# Residue replacements in a minibinder against an ImmA/IrrE family metallo-endopeptidase

The target was an ImmA/IrrE family metallo-endopeptidase from the Terrabacteria group.

Target sequence: MEVTRVLGMLERIASGLGVRIIEAPPPEGKGCYSHQSGLIVLAPWLSHREKVGTLGHELGHAIAGDEAVDDPRFTARQERAADQFAARLLINRREVEIAERAYGPNWPKIAHELGVTEHLLGVWMEMHASRN

Starting minibinder: MSKKAEKLIEEAFEEFPGKSEAELLFEIAKYLFELIKAGDSEESWDRIDEANEALDALQDRIEERAEQ

Modelled complex:
């Protein structure tokens, strides 16, 4: 799936939530979600692959209705859920299987082929491994 | 696309009459989120894959119409 097509999907999901997307320097990291403002901010220096992954992550916060809380364990759970959502939204199991057949366990190459970051593929693989 | 993914799209249209395909993308994405949150059954993993396939297929339909 091409980056433009994936970004279109993500923008449409944001529209369904009533959430705006802007490109601007976030307070920290690659992006943020403000529940109060209904706003996702994406860093303008992201690669295409990073933008897709970051937007997917911020949409996870938006769907959850996440708000800033003063509890590190609750914050960590919010971040993990957003990553898991992004991984499952953006990575198709059949495409991973095809890429693995073509490239073997070359995960950097597989992530590149899928148009996602190695971090996000790592999240996907961790979830897949926990299916005991 | 699997028949289960096609069925999920059809069910979304039936449950949410009057919503656009873009709005149904959101509803299916929300369903995916809830499946992940519910976690750890063999059945939920299959449903997660089906929801992912349905999102891809619905987005493809939307993009095909936009290219006309």
């Amino acid at each position: 799936m091409e980056v433009t097509r994936v970004l279109g999907m993500l923008e449409r999901i944001a529209s369904g939530l009533g959430v705006r997307i802007i490109e601007a320097p976030p307070p920290e990291g690659k992006g943020c979600y403000s529940h109060q403002s209904g706003l996702i901010v994406l860093a303008p220096w992201l690669s295409h692959r990073e933008k897709v992954g970051t937007l997917g992550h911020e949409l996870g916060h938006a769907i959850a209705g996440d708000e800033a809380v003063d509890d590190p364990r609750f914050t960590a759970r919010q971040e993990r859920a957003a990553d898991q959502f992004a991984a499952r939204l953006l990575i198709n199991r059949r495409e991973v299987e095809i890429a693995e057949r073509a490239y073997g366990p070359n995960w950097p190459k597989i992530a590149h082929e899928l148009g996602v970051t190695e971090h996000l593929l790592g999240v996907w693989m961790e979830m897949h491994a926990s299916r005991n | 696309m699997s028949k289960k993914a096609e069925k999920l799209i059809e069910e979304a249209f039936e449950e949410f009459p009057g919503k656009s395909e873009a709005e149904l993308l959101f509803e299916i994405a929300k369903y995916l989120f809830e499946l992940i949150k519910a976690g750890d059954s063999e059945e939920s993993w299959d449903r997660i894959d089906e929801a992912n396939e349905a999102l891809d297929a619905l987005q493809d339909r939307i993009e095909e119409r936009a290219e006309q």

Every structure and effect reported here is a computed prediction, not a measurement.

## A22S and D40N

The binder's Ala22, in helix 2, rested against the target's Arg12, while its loop residue Asp40 had no lasting partner. With both replaced, computed binding went up, and this candidate became the parent sequence. Ser22 hydrogen-bonded to Arg12, and Asn40 grazed the target's Ser130. The new hydroxyl may have helped, but neither replacement was tested alone.

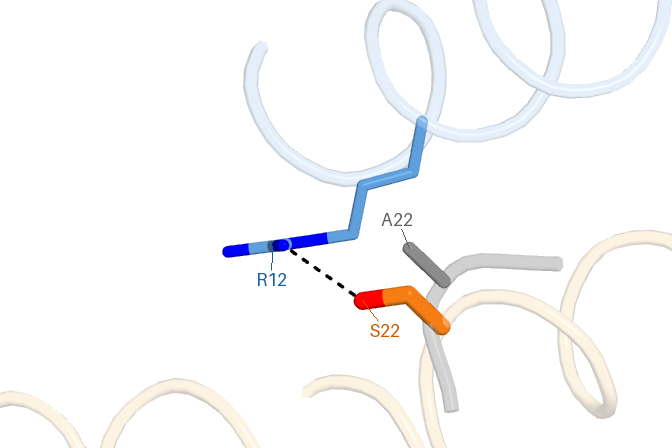
A22S beside Arg12, with the old side chain gray, the new one orange and target residues blue. Only one of the repeated predictions is pictured each time, with dashes for its possible hydrogen bonds; the description keeps to bonds found in a majority of the models.

## W45I, I48V and Q59N

In binder helix 3, Trp45 lay against the target's Arg88, Met127 and Arg131, and Ile48 against Arg88. Gln59 touched target Met9 and hydrogen-bonded to Arg12 and the Arg5 backbone. The candidate ranked far worse. It docked differently, with Val48 on target Ala64 and Ala81 and Asn59 bonded to the Arg88 backbone. Losing the broad tryptophan ring was one plausible cause.

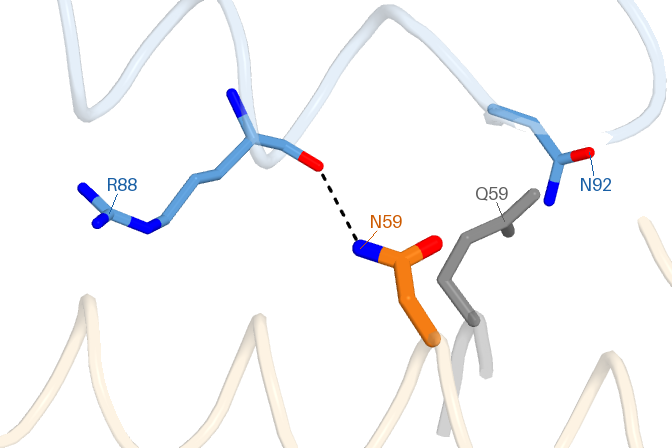
Q59N in an overlay of the two designs, with target Arg88 and Asn92.

## K37Q

Lys37, in binder helix 2, made no persistent contact with the target. Computed binding went down. Gln37 only brushed target Ala81, and elsewhere the binder lost hydrogen bonds to Arg12 and the Arg5 backbone while gaining some packing. The local contacts did not explain the decline.

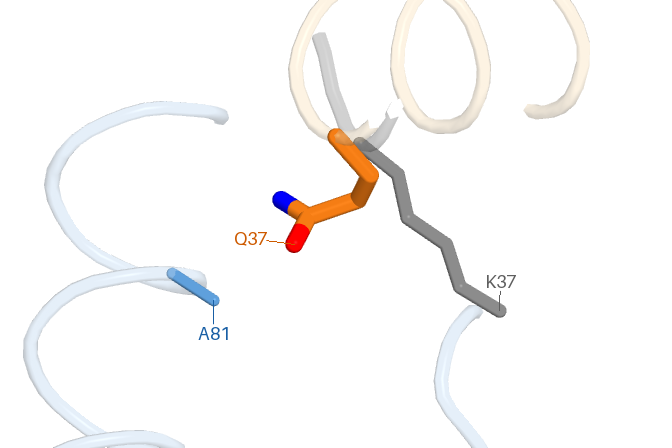
K37Q with target Ala81.

## N52D, E53Q and L55F

In binder helix 3, Asn52 hydrogen-bonded to the target's Asn92 and the backbones of Arg88 and Leu89. Glu53 paired with target Arg94, and Leu55 lightly touched Met9 and Leu89. Computed binding fell sharply, and no reliable placement emerged. Aspartate cannot donate hydrogen bonds as asparagine does, though the lost charge at 53 or added bulk at 55 could also have mattered.

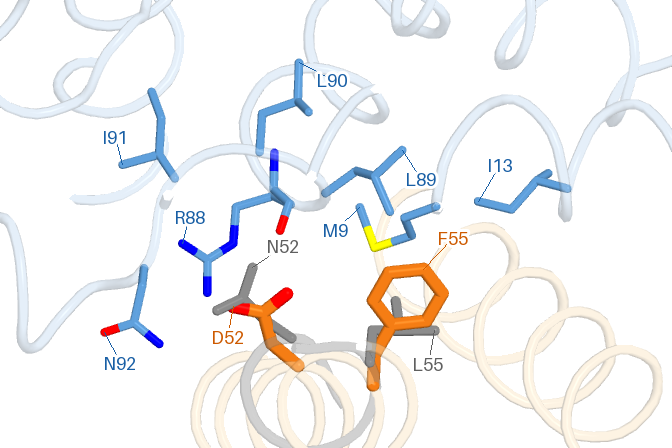
N52D and L55F in an overlay, with target residues including Met9, Arg88, Leu89 and Asn92.

## F26Y and I28L

In binder helix 2, Phe26 covered the target's Ile13, Gly16 and Leu17, whereas Ile28 had no regular partner. This candidate ranked worse. Tyr26 kept Gly16 and Leu17 but lost Ile13, and Leu28 stayed off the target. A hydroxyl may have suited this nonpolar patch poorly, although its effect was not isolated.

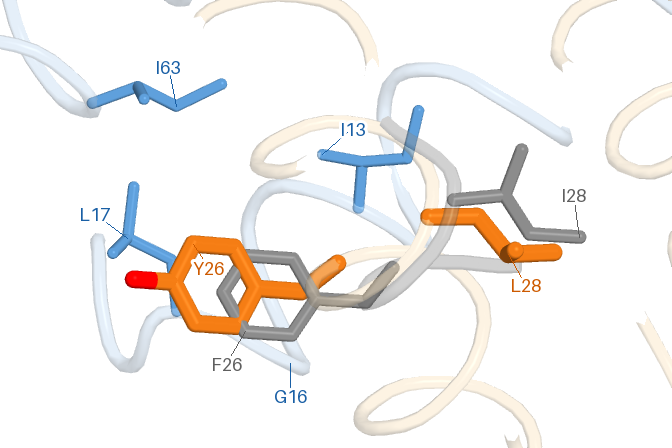
F26Y and I28L with target Ile13, Gly16, Leu17 and Ile63.

## K37Q, E50V and Q59N

The binder's Lys37 and Glu50 lacked stable contacts, while Gln59 engaged the target's Arg5, Met9 and Arg12. Computed binding went up, and all three replacements entered the parent sequence.

The shorter Asn59 gave up Arg5 but kept Met9 and the Arg12 hydrogen bond. Gln37 skimmed target Ala81 and Gln84, and Val50 found no partner. Elsewhere, binder Ser22 lost its hydrogen bond, but Lys30 reached target Ile63, Phe33 reached Gly60, and Asn40 bonded to the Met127 backbone. Since K37Q alone had ranked worse, the gain probably depended on the other replacements or the combination.

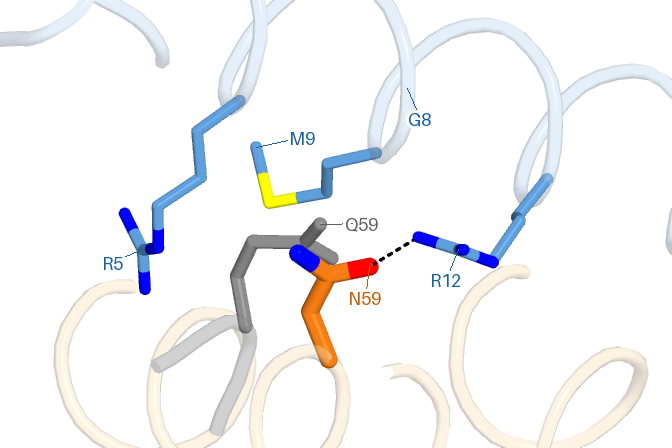
Q59N with target Arg5, Gly8, Met9 and Arg12.

## W45E

The binder's Trp45 now lay against target Arg88, Arg93, Trp124, Met127, His128 and Arg131. This single replacement sent computed binding down steeply and left the docking uncertain. Glutamate might seem a match for three arginines, but the site apparently needed a broad ring, which can stack with arginines and cover nonpolar surface too.

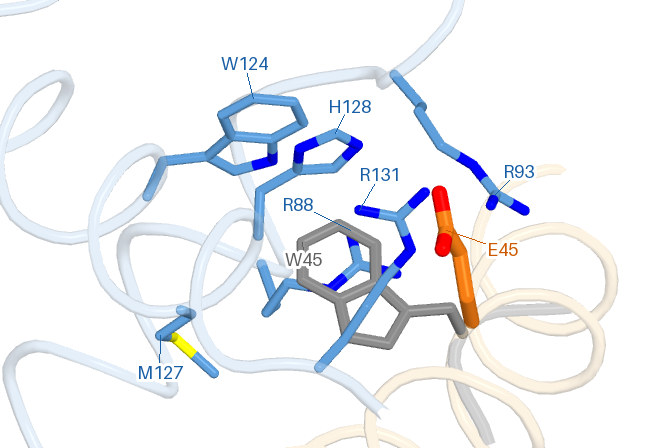
W45E in an overlay, with target Arg88, Arg93, Trp124, Met127, His128 and Arg131.

## S22A and Q37K

Binder Ser22 only grazed the target's Arg12 and Gly16, and Gln37 its Ala81 and Gln84. With both starting residues restored, the candidate ranked far worse. Neither held a lasting contact, and links elsewhere to target Ile63, Arg93 and Ser130 disappeared. Such faint local contacts hardly explained so large a drop.

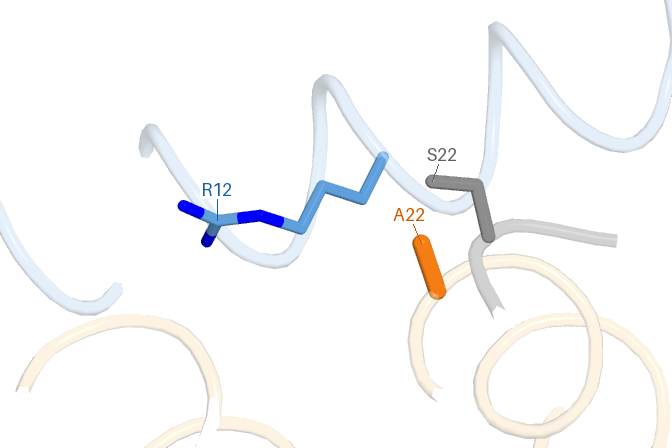
S22A with target Arg12.

## I36T and E42D

Ile36, in binder helix 2, sat against the target's Gln84, Phe85 and Arg88. Glu42, in helix 3, formed salt bridges with target Arg93 and Arg131. Computed binding was essentially unchanged, and the parent sequence stayed. Thr36 lost Phe85 and Asp42 lost Arg93, but new contacts from other binder residues to Arg12 and Arg88 may have compensated.

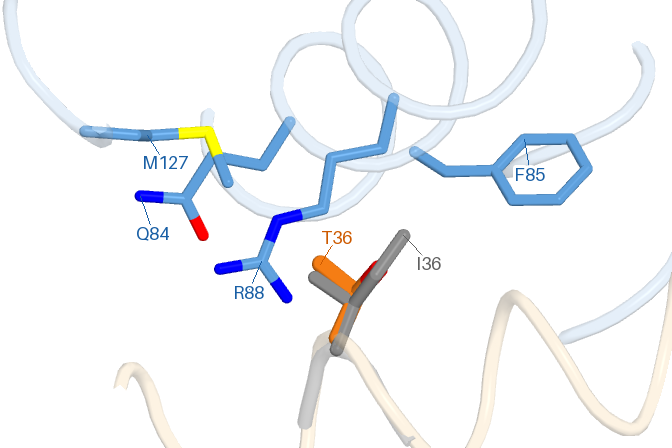
I36T with target Gln84, Phe85, Arg88 and Met127.

## A29V and D46E

The binder's Ala29, in helix 2, nestled against target Ile13, and Asp46, in helix 3, paired with Arg93. The candidate ranked far worse, with no dependable model of the complex. Valine may have crowded a tight junction between helices, though the longer acid at 46 could have contributed.

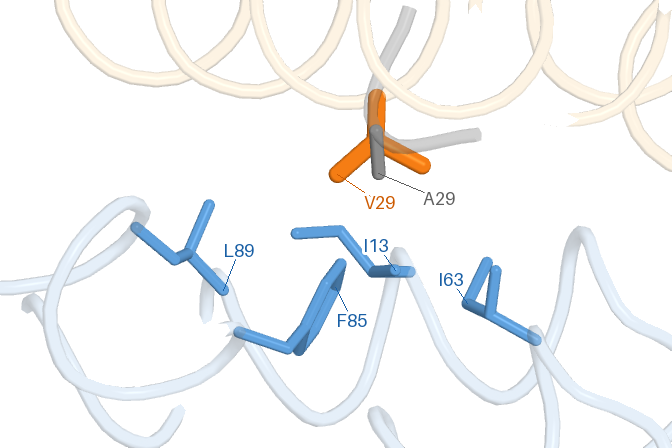
A29V with target Ile13, Ile63, Phe85 and Leu89.

## F26Y, F33I and N59D

Binder Phe26 touched the target's Gly16, Leu17 and Ile63, and Phe33, also in helix 2, covered Gly60, Ile63, Ala64 and Phe85. Asn59 met target Met9 and Arg12. Computed binding went down heavily, and the binder could not be placed with confidence. Altering both aromatic residues may have undermined the hydrophobic patch, but N59D could not be ruled out.

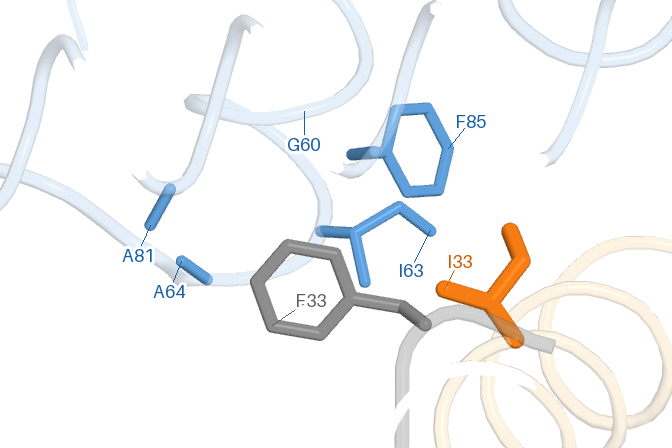
F33I with target Gly60, Ile63, Ala64, Ala81 and Phe85.

## F33N, S41M and D46E

Binder Phe33 occupied the patch around target Ile63 and Phe85, loop residue Ser41 brushed target Asn132, and Asp46 paired with Arg93. The candidate ranked worse. Asn33 kept Ile63 and Phe85 but lost Gly60 and Ala64, probably because it was smaller. Met41 and Glu46 had no steady partners, and binder Asn40 lost hydrogen bonds. This milder decline with D46E hinted that A29V had been the larger problem earlier.

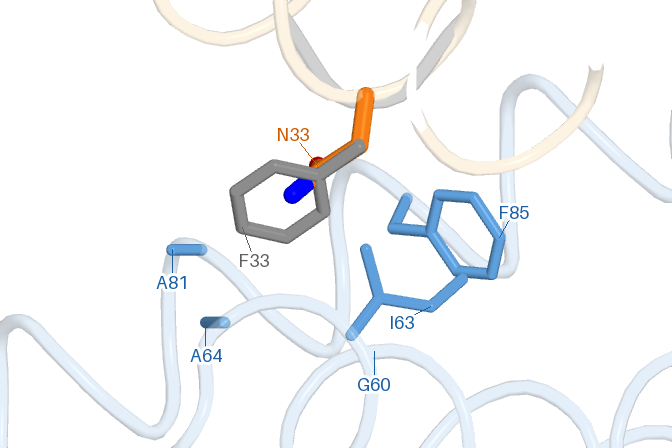
F33N with target Gly60, Ile63, Ala64, Ala81 and Phe85.

## F33L, E42D and D46N

The binder's Phe33 spanned target Gly60, Ile63, Ala64 and Phe85, while Glu42 and Asp46 both paired with Arg93, and Glu42 also with Arg131. Computed binding dropped a long way. The binder adopted another orientation, with Leu33 on just Ile63 and Phe85 and neither Asp42 nor Asn46 engaged. Weakening the aromatic and charged contacts together may have been too much.

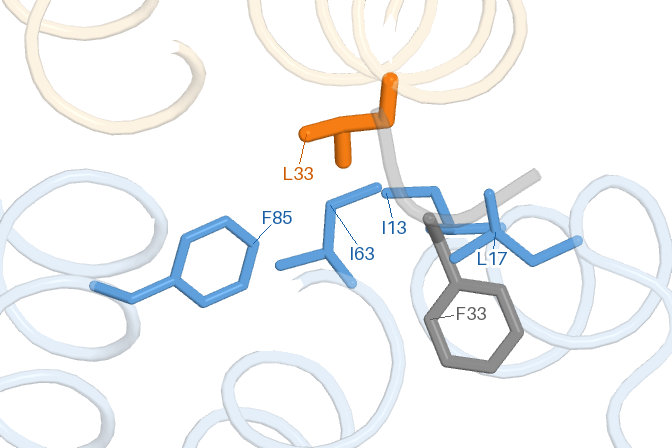
F33L in an overlay, with target Ile13, Leu17, Ile63 and Phe85.

## S22R, A29E and F33L

Along binder helix 2, Ser22 skimmed the target's Arg12 and Gly16, Ala29 met Ile13, and Phe33 covered the Phe85 patch. This combination ranked far worse and gave no trustworthy docking. Arginine near target Arg12 could be repelled, while glutamate at 29 would press a larger, charged group against nonpolar surface. Either might have compounded the loss of the ring.

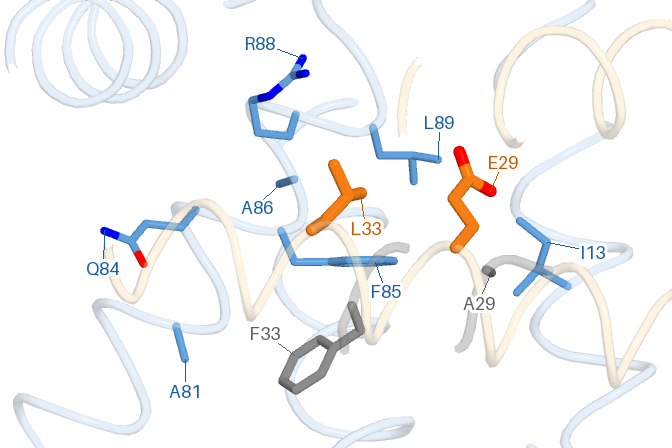
F33L and A29E in an overlay, with target residues including Ile13, Phe85, Arg88 and Leu89.

## N40D and I62M

Binder Asn40 hydrogen-bonded to the backbones of target Met127, Ser130 and Asn132 and rested on Arg131. Ile62, in helix 3, lay against target Arg12. Computed binding went down. Met62 kept its contact, but Asp40 merely grazed Ser130, and binder Glu42 and Trp45 lost target Arg93. The likelier cause was losing the amide, which can donate to backbone carbonyls.

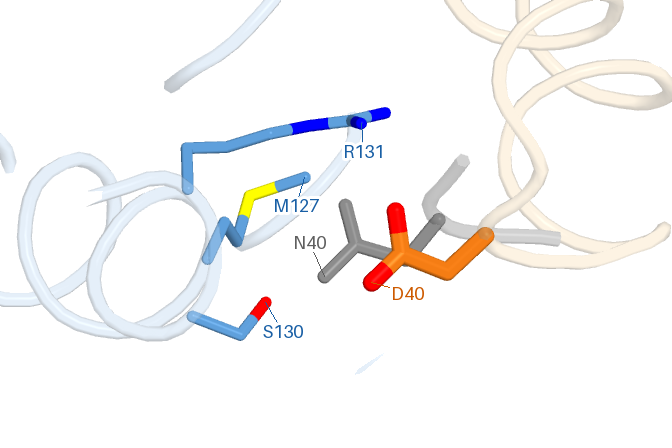
N40D with target Met127, Ser130 and Arg131.

## K30M and E42S

Lys30, in binder helix 2, leaned on the target's Ile63, and Glu42 bridged Arg93 and Arg131. The candidate ranked far worse, with its placement unresolved. Aspartate had been tolerated at 42 alongside I36T, so removing the charge was a plausible cause, although K30M was not tested separately.

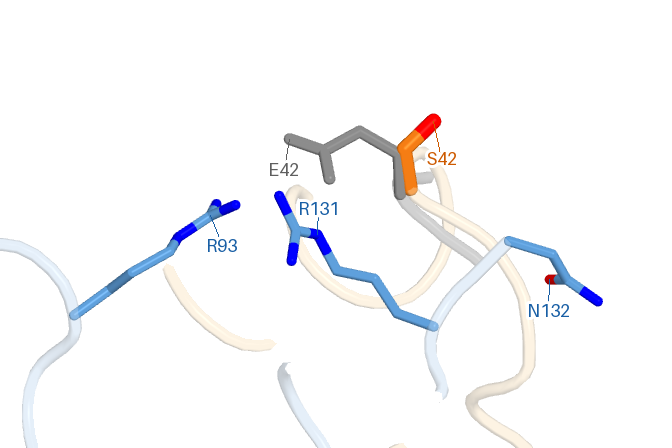
E42S in an overlay, with target Arg93, Arg131 and Asn132.

## L24I

Leu24, in binder helix 2, had no consistent contact with the target. Computed binding went up, and Ile24 was carried into the parent sequence. It too stayed clear of the target, so the contacts offered no explanation. An effect on the binder's own packing was possible.

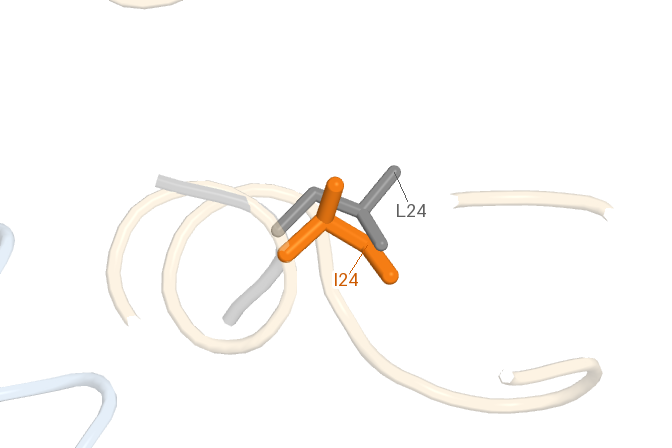
L24I, with no target residue close enough to be drawn.

## K30Q and N59Q

Binder Lys30 touched target Ile63, while Asn59 touched Met9 and hydrogen-bonded to Arg12. This candidate ranked far worse. The binder shifted, neither glutamine held a contact, and packing on target Arg12, Gly16 and Phe85 was lost elsewhere. Gln59 had engaged the target in the starting design, so the fault may have lain with K30Q or the changed context.

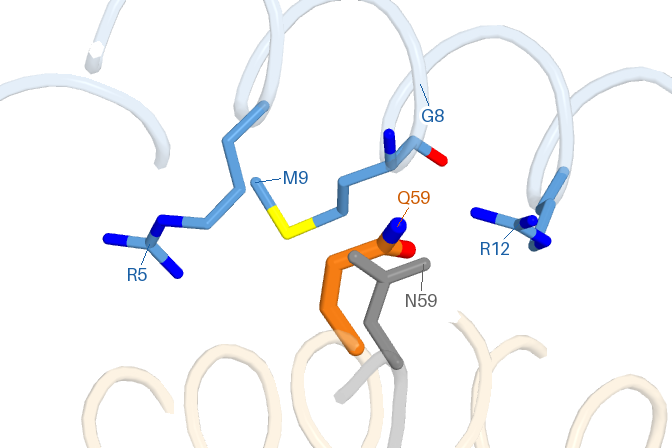
N59Q with target Arg5, Gly8, Met9 and Arg12.

## L32Q, L35A and W45L

In binder helix 2, Leu32 lay against the target's Phe85 and Leu89, while Leu35 had no steady partner. Trp45 occupied its broad site around target Arg88 and Met127. Computed binding went down markedly. Gln32 only skimmed the surface, Ala35 stayed unengaged, and Leu45 retained just Arg131. Binder Asn40 also lost contacts. Reduced nonpolar coverage at both 32 and 45 was the likely reason.

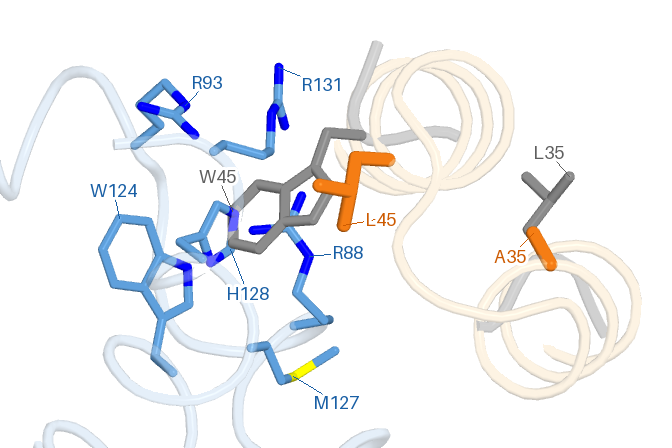
W45L and L35A with target Arg88, Arg93, Trp124, Met127, His128 and Arg131.

## The resulting design

The best design carried A22S, L24I, K37Q, D40N, E50V and Q59N. It ranked far better than the starting minibinder, and its interface was predicted with confidence.

Final sequence: MSKKAEKLIEEAFEEFPGKSESEILFEIAKYLFELIQAGNSEESWDRIDVANEALDALNDRIEERAEQ

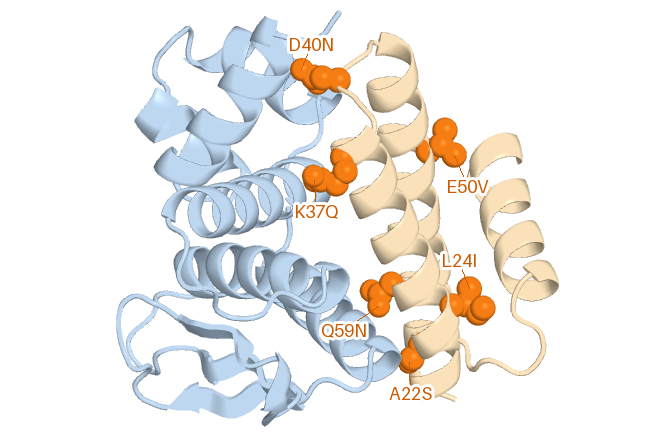
The whole final complex, with the target pale blue, the binder pale orange and side chains that differ from the start as orange spheres.

## What the predictions favored for this target

The predictions favored a largely nonpolar face on binder helix 2. Phe26 covered the target's Gly16 and Leu17, a small Ala29 fitted against Ile13, Leu32 met Phe85 and Leu89, and Phe33 spanned Gly60, Ile63, Ala64 and Phe85. Lys30 added packing on target Ile63. Every candidate that replaced one of these ranked worse, though always with other replacements present. Position 36 appeared more forgiving.

The clearest single requirement was the binder's Trp45, whose ring lay among the target's arginines, Trp124, Met127 and His128. Around it, the models favored acids at binder positions 42, 46 and 49, facing target Arg88, Arg93 and Arg131, while the untested Asp60 and Glu63 paired with Arg5 and Arg12. Neutral amides suited binder positions 40 and 52, which bonded to target backbone, and 59, beside Met9 and Arg12.

The predictions argued against shrinking the aromatic residues, enlarging Ala29, making Leu32 polar, stripping acids from the Arg93 region, or turning the backbone-bonding amides into acids. Positions with little or no target contact, such as the binder's 24 and 37, still moved computed binding, and K37Q showed that a replacement's effect had to be judged in the context of the whole sequence.